# A nanobody against an 8-oxo-dGTP diphosphatase

An aspartate in a surface loop, just before a tryptophan and two prolines, marked this site on the 8-oxo-dGTP diphosphatase from Magnetococcaceae. All structures and binding effects described here were computed, and none was tested experimentally.

Target sequence: MSAGGAGKPLLLVSAALIEDAAGRVLLTQRKPRAHLPLCWEFPGGKVEAGETPEAALMREMREEVGIEIADLKPWRFVSHDYATFHLLMPLFSCRIASGEPQALDVHAVAWFERDQLRALDWPPADEPLLEALLAQ

Starting nanobody: EVQLQASGGGLVQPGGSLRLSCAASGITLSSYFVSWYRQAPGKQREVVATIGRTGNTYYQDSVEGRFTISRDMAKNTVYLQMNSLKPEDTAVYFCNADRDIYGEENYWGQGTQVTVSS

Predicted complex (target, then binder):
């Protein structure tokens, strides 16, 4: 069951759950838009034609955050229905293999303690992932 | 039917204050990212302040420290307190309620004119 024909398109986005040794979570903040600036989210991006979700995530982490990631393991996925498209977003737990996170093509990147996560503003589509993460 | 009613604009002298109100019916504003935008003649509409669903607030640099966005959940209303007004704050101000970053539920109020001049 895929996007096509007269139905609305599928948007495939890969995202990363990256934790440090202290259990902090790495998040990125989108560059401001006209009406919803500065929402925090799991790092990631759109899967392009010809890419696997894993390859897209590795590419996005280099381009947006300046890191190499490794040991990608499927963790959860989001399936969320929007008016003009359907979002499918696999999340992979992974580790930083090299580099230090930098805001290369995002507004900000930062490490957060788990007790700080609920106070952030999240996209509604990401809220089930937040709940799953905090239930661990 | 969803309606956002923006009010409270007017003419003030430089250094003055105004309080804008955005009252909603048909939706519960605390479930939305609520923003005030402004548009001066010949310019693009720009975001001035946003209050997120958790109550966090965000401000454009040029207004931070002078403007305060807040909400009253009992009245289903979001406010913009504008202090130390400058001529460059002159614009039509609009409120906006947005559920998600992809614009799934995105509502606009009609504008209210703010004019700062002597």
């Amino acid at each position: 069951m895929s996007a096509g024909g007269a139905g609305k398109p599928l948007l495939l986005v890969s995202a990363a759950l990256i934790e440090d040794a202290a259990g902090r979570v790495l998040l990125t903040q989108r560059k401001p838009r006209a009406h919803l600036p500065l929402c925090w989210e799991f790092p990631g991006g759109k899967v392009e034609a010809g890419e696997t979700p894993e390859a897209a995530l590795m590419r996005e982490m280099r381009e947006e955050v300046g890191i190499e990631i490794a040991d990608l393991k499927p963790w959860r996925f989001v399936s969320h229905d929007y008016a003009t498209f359907h979002l499918l977003m696999p999340l992979f737990s992974c580790r930083i293999a090299s580099g230090e996170p930098q805001a290369l093509d995002v507004h900000a990147v930062a490490w957060f303690e788990r007790d700080q996560l609920r106070a952030l503003d999240w996209p509604p589509a990401d809220e089930p992932l937040l709940e799953a993460l905090l239930a661990q | 039917e969803v309606q956002l009613q923006a009010s409270g604009g007017g003419l003030v002298q430089p250094g003055g204050s105004l309080r804008l109100s955005c009252a909603a019916s048909g939706i519960t504003l605390s479930s939305y990212f609520v923003s005030w935008y402004r548009q001066a003649p010949g310019k693009q509409r720009e975001v001035v302040a946003t209050i997120g669903r958790t109550g966090n607030t965000y401000y454009q640099d040029s207004v931070e420290g002078r403007f305060t966005i807040s909400r009253d959940m009992a009245k289903n209303t979001v406010y913009l307190q504008m202090n130390s007004l400058k001529p460059e704050d002159t614009a039509v101000y609009f409120c906006n309620a947005d559920r998600d970053i992809y614009g799934e539920e995105n509502y606009w109020g009609q504008g209210t004119q703010v004019t700062v001049s002597s």

Numbering is sequential along each chain, without an antibody scheme. That aspartate, target D121, faced the binder's CDR2, while CDR3 reached target R30, L36, Y82 and F85. The starting nanobody was the first reference, and each variant was built on and compared with the best design so far.

## CDR2 and the aspartate loop

Changing N to L at binder position 56 left predicted affinity about the same. Asparagine had hydrogen-bonded to target D121 and the A119 backbone. Leucine, unable to do so, packed against target L120, perhaps an even trade.

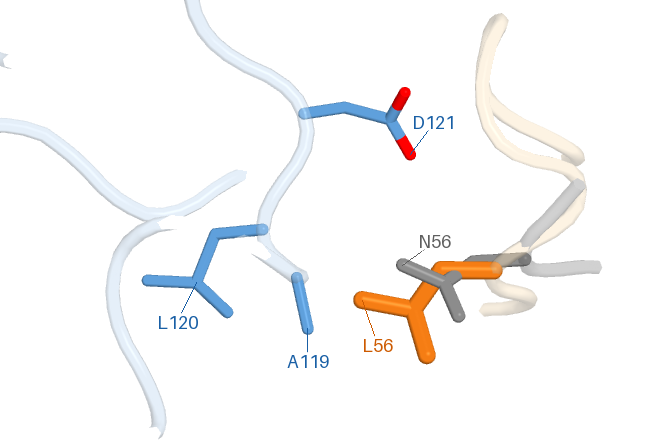
N to L at 56 near target A119, L120 and D121, with the old side chain gray, the new orange and target residues blue. The close-ups each come from a single predicted structure, whose polar contacts are dashed; the text goes by what most predictions agree on, which may be fewer bonds.

G to R at position 52 gave a large predicted loss. Glycine had only grazed target D121. Arginine might seem a natural partner for that acid, but no reliable complex emerged to explain the result.

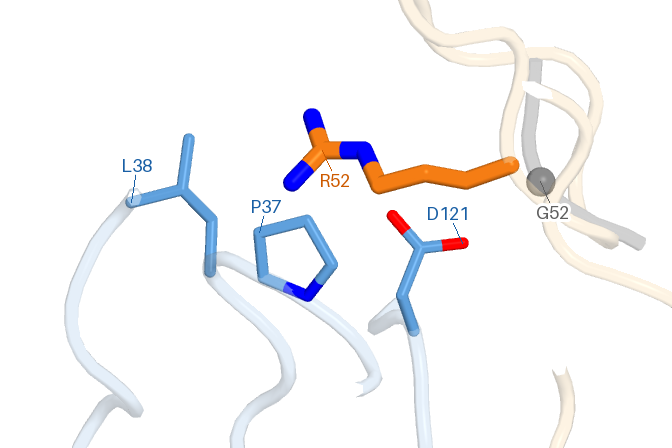
G to R at 52, beside target P37, L38 and D121.

With R to N at 53 and Y to T at 102, in CDR3, the nanobody was expected to be a much weaker binder. Its placement became uncertain. Arginine had formed a salt bridge with target E127 and tyrosine had lain against target Y82 and F85, so either shortening could have mattered.

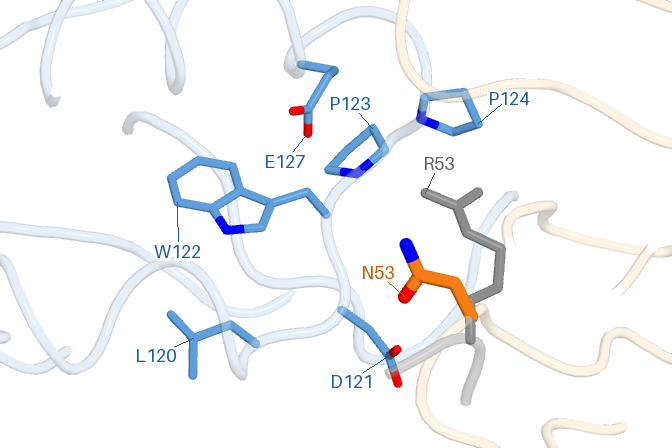
R to N at 53, with target D121, W122, P124 and E127.

## CDR3 and the central loops

D to M at 100 together with I to W at 101 sharply decreased predicted affinity. Aspartate had hydrogen-bonded to target Y82, and isoleucine had nestled among target R30, L36, C39 and P123. Crowding was plausible, but the model could not dock the variant convincingly.

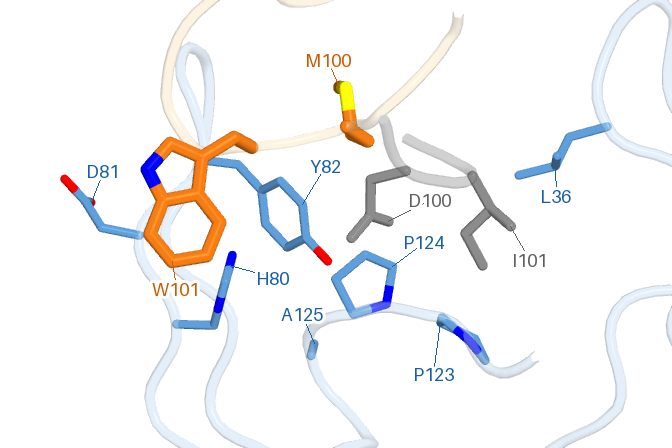
D to M at 100 and I to W at 101, overlaid on the earlier design's pose near target L36, Y82 and P123.

F to M at 33, in CDR1, and I to E at 101 produced a predicted gain. Methionine kept phenylalanine's contacts with target L36, C39 and D121. E101 added a backbone hydrogen bond to target R30, despite lying near acidic target E41 and D126. Binder D98 gained a bond to the target L36 backbone, while binder D100 lost its bond to target Y82. Neither edit could be credited alone, and both entered the reference.

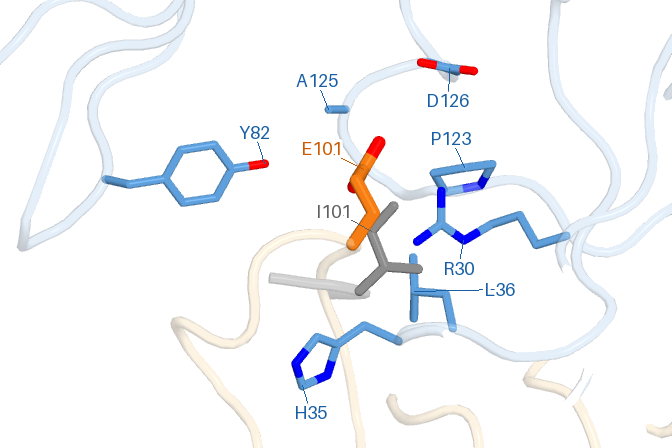
I to E at 101, among target R30, L36, P123 and D126.

D to H at 98 with E to I at 101 was expected to make a weaker binder. The pose shifted. Histidine lost aspartate's hydrogen bonds to target H35 and the L36 backbone, and isoleucine lost the bond to target R30. These polar links may have outweighed relief from charge repulsion.

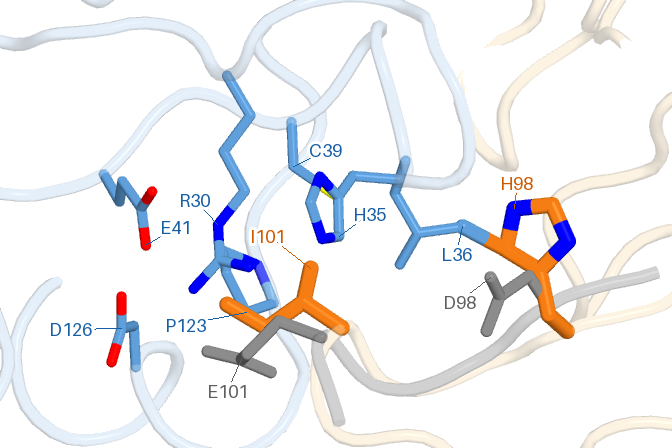
D to H at 98 and E to I at 101, with target R30, H35 and L36.

## CDR2 beside the aspartate

G to F at 52 made little difference to predicted affinity. The ring reached target L38, C39 and D121, but binder M33 lost touch with the latter two, suggesting that packing was merely redistributed. Bulk alone therefore seemed an unlikely explanation for arginine's result here.

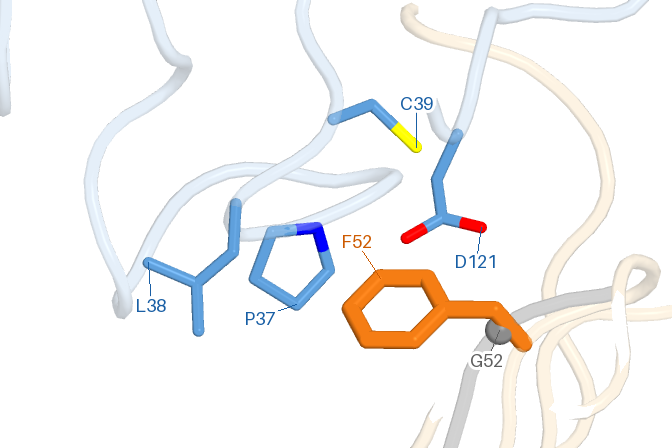
G to F at 52, next to target L38, C39 and D121.

Predicted affinity also held steady with T to S at 54. Serine preserved the hydrogen bonds to target D121 and added one to the target L120 backbone, while giving up threonine's packing. The hydroxyl appeared more useful than the methyl group.

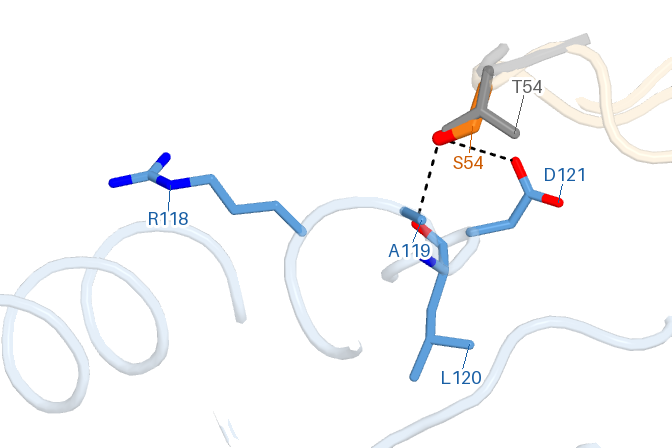
T to S at 54, near target L120 and D121.

## CDR3 along the aromatic patch

D to Q at 98 and Y to T at 102 brought a large predicted loss. Glutamine kept the bond to the target L36 backbone but lost target H35. Threonine still touched target Y82 and F85, yet fell short of L11 and L87, which tyrosine had reached. Binder E101 also lost target R30, so the cost was probably spread along the loop.

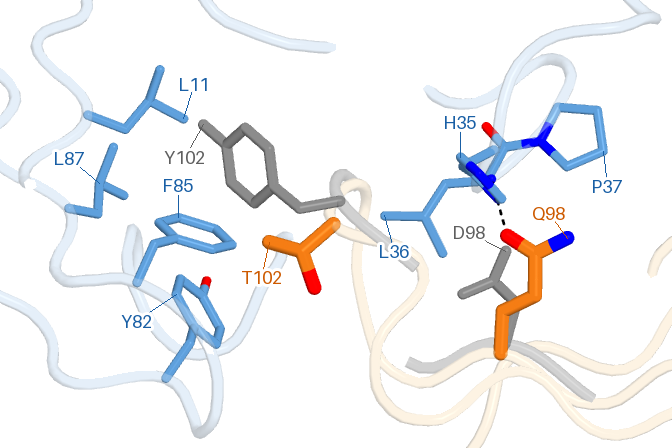
D to Q at 98 and Y to T at 102, with target L11, H35, Y82 and L87.

Predicted affinity decreased with E to L at 101 and G to D at 103. Leucine lay against target R30 and L36 but lost P123 and the hydrogen bond to R30, a possible cause. Aspartate, like glycine, only brushed target H35.

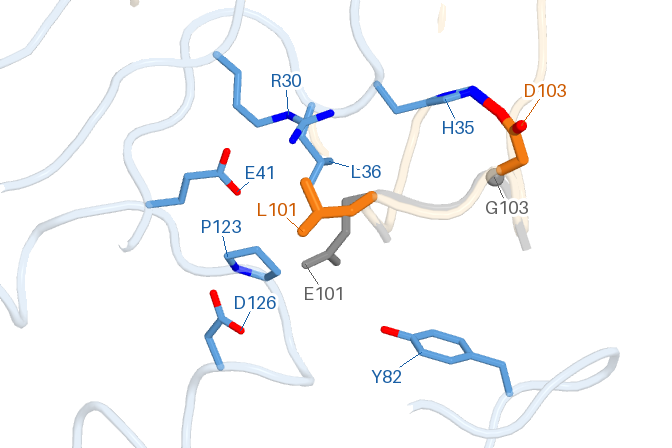
E to L at 101 and G to D at 103, near target R30, H35 and P123.

## The edge of CDR2

Y to H at 58 was expected to give a stronger binder. The smaller ring stayed against target L38 and dropped tyrosine's hydrogen bond to target D121. These contacts did not explain the gain. H58 was carried into the reference.

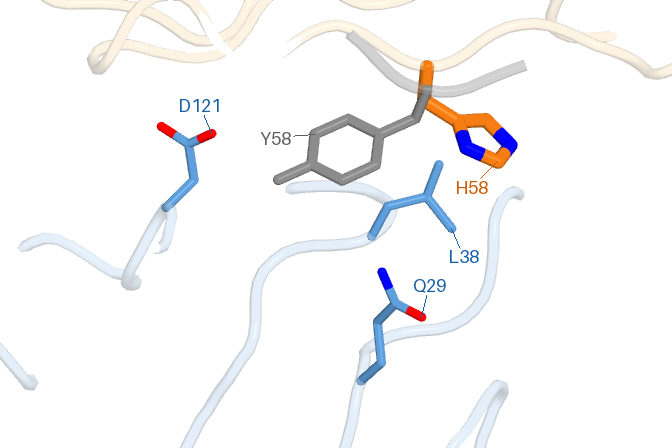
Y to H at 58, with target L38 and D121.

## The CDR3 tip and the neighboring strands

E to Y at 101 combined with E to D at 104 caused a steep predicted loss. Tyrosine hydrogen-bonded to target E41, but the bond to target R30 disappeared. E104 had spanned target Y82 through F85. The shorter aspartate kept Y82 and the A83 backbone but lost T84 and F85, suggesting that reach mattered.

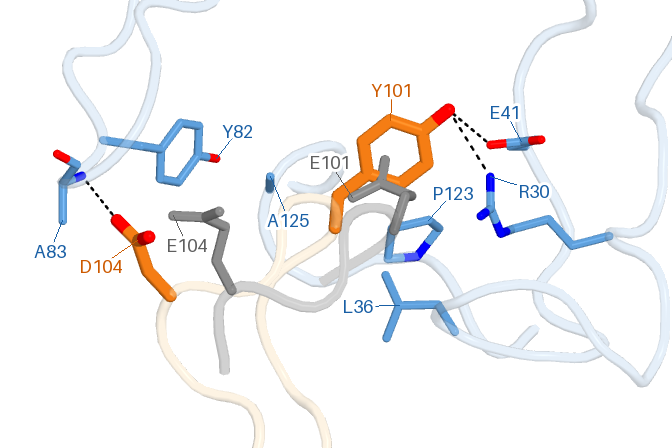
E to Y at 101 and E to D at 104, among target R30, E41, Y82 and A83.

G to Q at 103 greatly decreased predicted affinity. Glycine had scarcely met target H35, and the variant had no dependable binding geometry. The loop may have needed glycine's backbone freedom, although the earlier variant with aspartate here had suffered less.

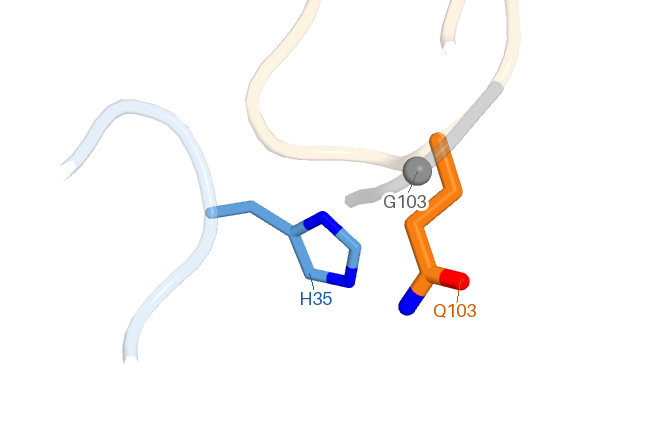
G to Q at 103, near target H35.

M to E at 33 and T to S at 50, in CDR2, were expected to make a far weaker binder. Methionine had covered target L36, P37 and C39, whereas threonine had only skimmed P37. A charge against that nonpolar patch was the likelier problem, but the complex was too uncertain to confirm it.

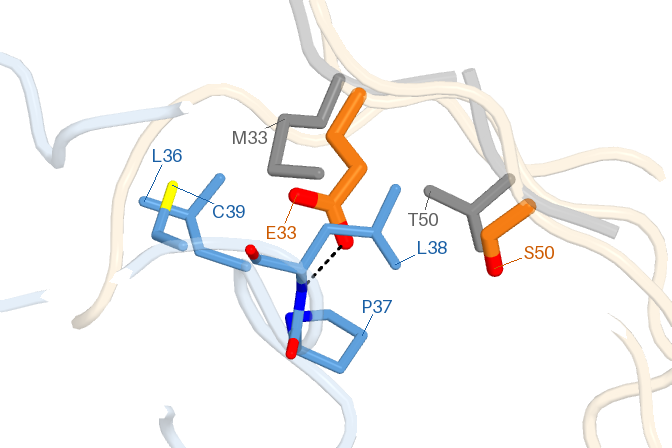
M to E at 33 and T to S at 50, facing target L36, P37 and C39.

S to A at 35, in CDR1, with E to L at 104 gave a large predicted loss. Alanine lost serine's faint contact with target P37. Leucine kept packing on target F85 and a main-chain bond to T84, but could not reproduce the carboxylate's hydrogen bonding around target A83 and T84. Binder Y102 also left target Y82.

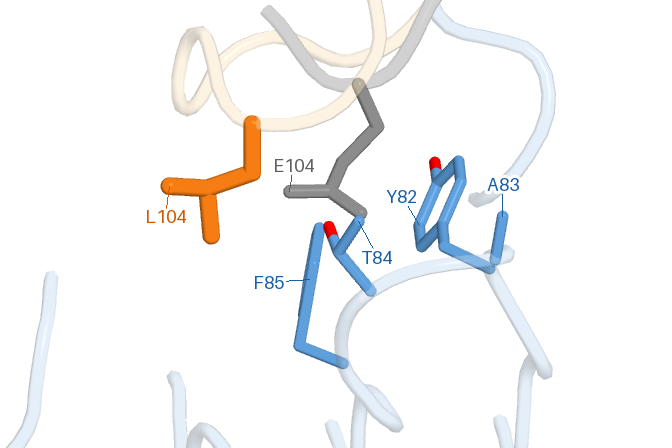
E to L at 104, along target Y82, A83, T84 and F85.

Predicted affinity fell heavily with E to Q at 101 and Y to G at 102. No trustworthy pose was found. Glutamine preserved size while removing charge, but glycine deleted the ring that had covered target L11, Y82, F85 and L87, arguably the more disruptive edit.

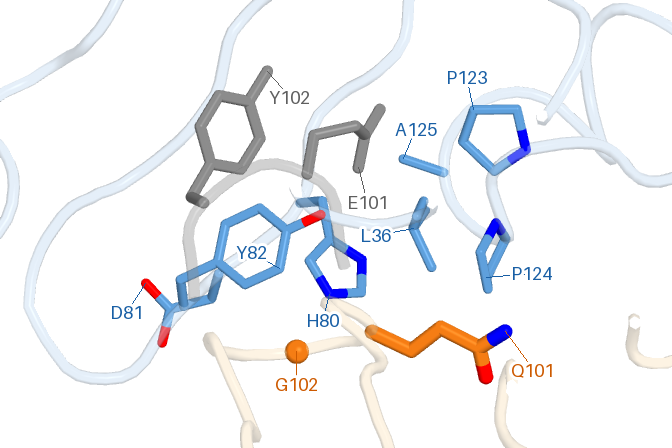
E to Q at 101 and Y to G at 102, overlaid on the earlier design's pose near target L36, Y82 and P123.

## The base of the binding loops

T to S at 50 with N to E at 106, in CDR3, increased predicted affinity. Serine remained marginal to target P37, glutamate touched target H35 less than asparagine had, and binder E101 lost target L36. The contacts offered no clear reason for the gain. Both edits joined the reference, and serine's tolerance here pointed to E33 as the likelier cause of the earlier loss.

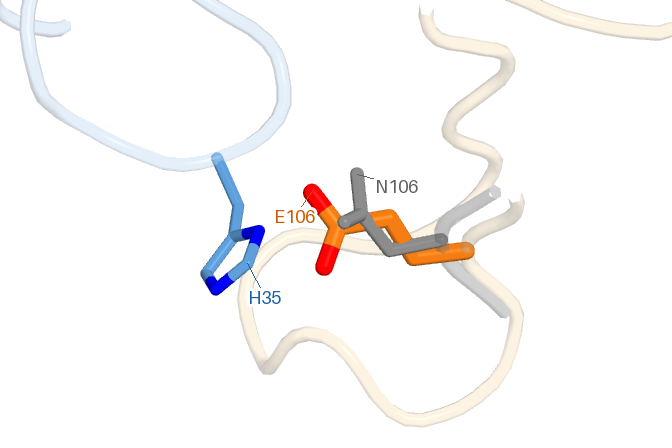
N to E at 106, beside target H35.

S to A at 50 and D to Y at 100 yielded a large predicted loss. Serine had hardly reached target P37, while aspartate had rested against target Y82. Tyrosine may have crowded the interface, but without a credible docked model the cause stayed open.

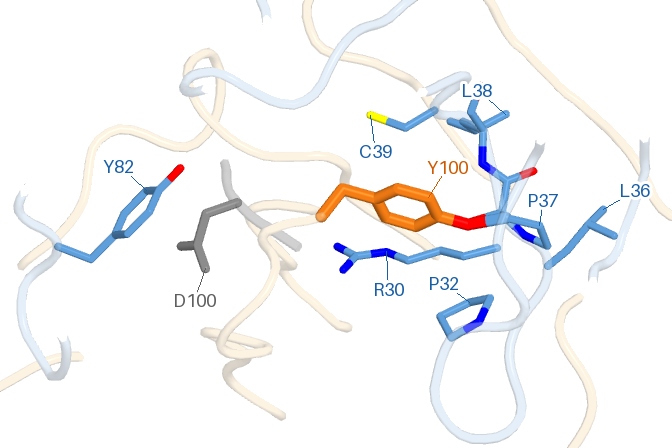
D to Y at 100, with target R30, L36 and Y82.

## What the target asks of a binder

The best design carried M33, S50, H58, E101 and E106. It was expected to be a much stronger binder than the start, with moderate confidence in its interface.

Final nanobody: EVQLQASGGGLVQPGGSLRLSCAASGITLSSYMVSWYRQAPGKQREVVASIGRTGNTHYQDSVEGRFTISRDMAKNTVYLQMNSLKPEDTAVYFCNADRDEYGEEEYWGQGTQVTVSS

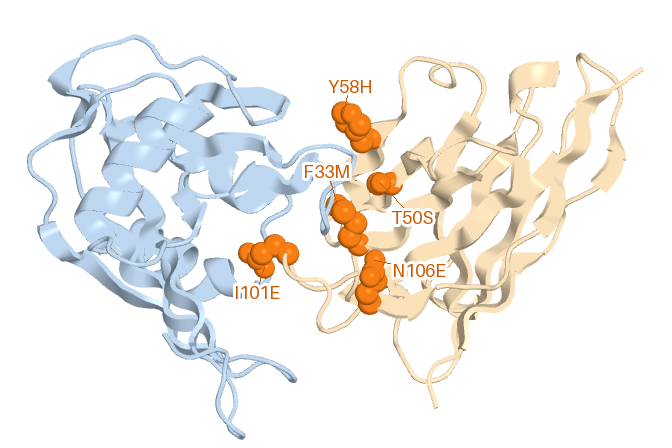
The final complex, with the target pale blue, the binder pale orange and side chains differing from the start as orange spheres.

Around target D121 and E127, the predictions favored binder R53 for its salt bridge and a small hydroxyl side chain at 54. Position 56 accepted asparagine or leucine, and histidine was preferred to tyrosine at 58. The target's L36, P37 and C39 patch suited a nonpolar residue at binder position 33.

In CDR3, the predictions favored D98 against target H35 and L36, E101 beside target R30, aromatic Y102 over target L11, Y82, F85 and L87, and the reach and polarity of E104 toward target A83 and T84. Most of these preferences rested on paired edits and remained inferences.

The predictions argued most directly against arginine at binder position 52 and glutamine at 103. More tentatively, they discouraged a negative charge at 33, larger residues at 100, aromatic rings at 101, and shortening R53, Y102 or E104.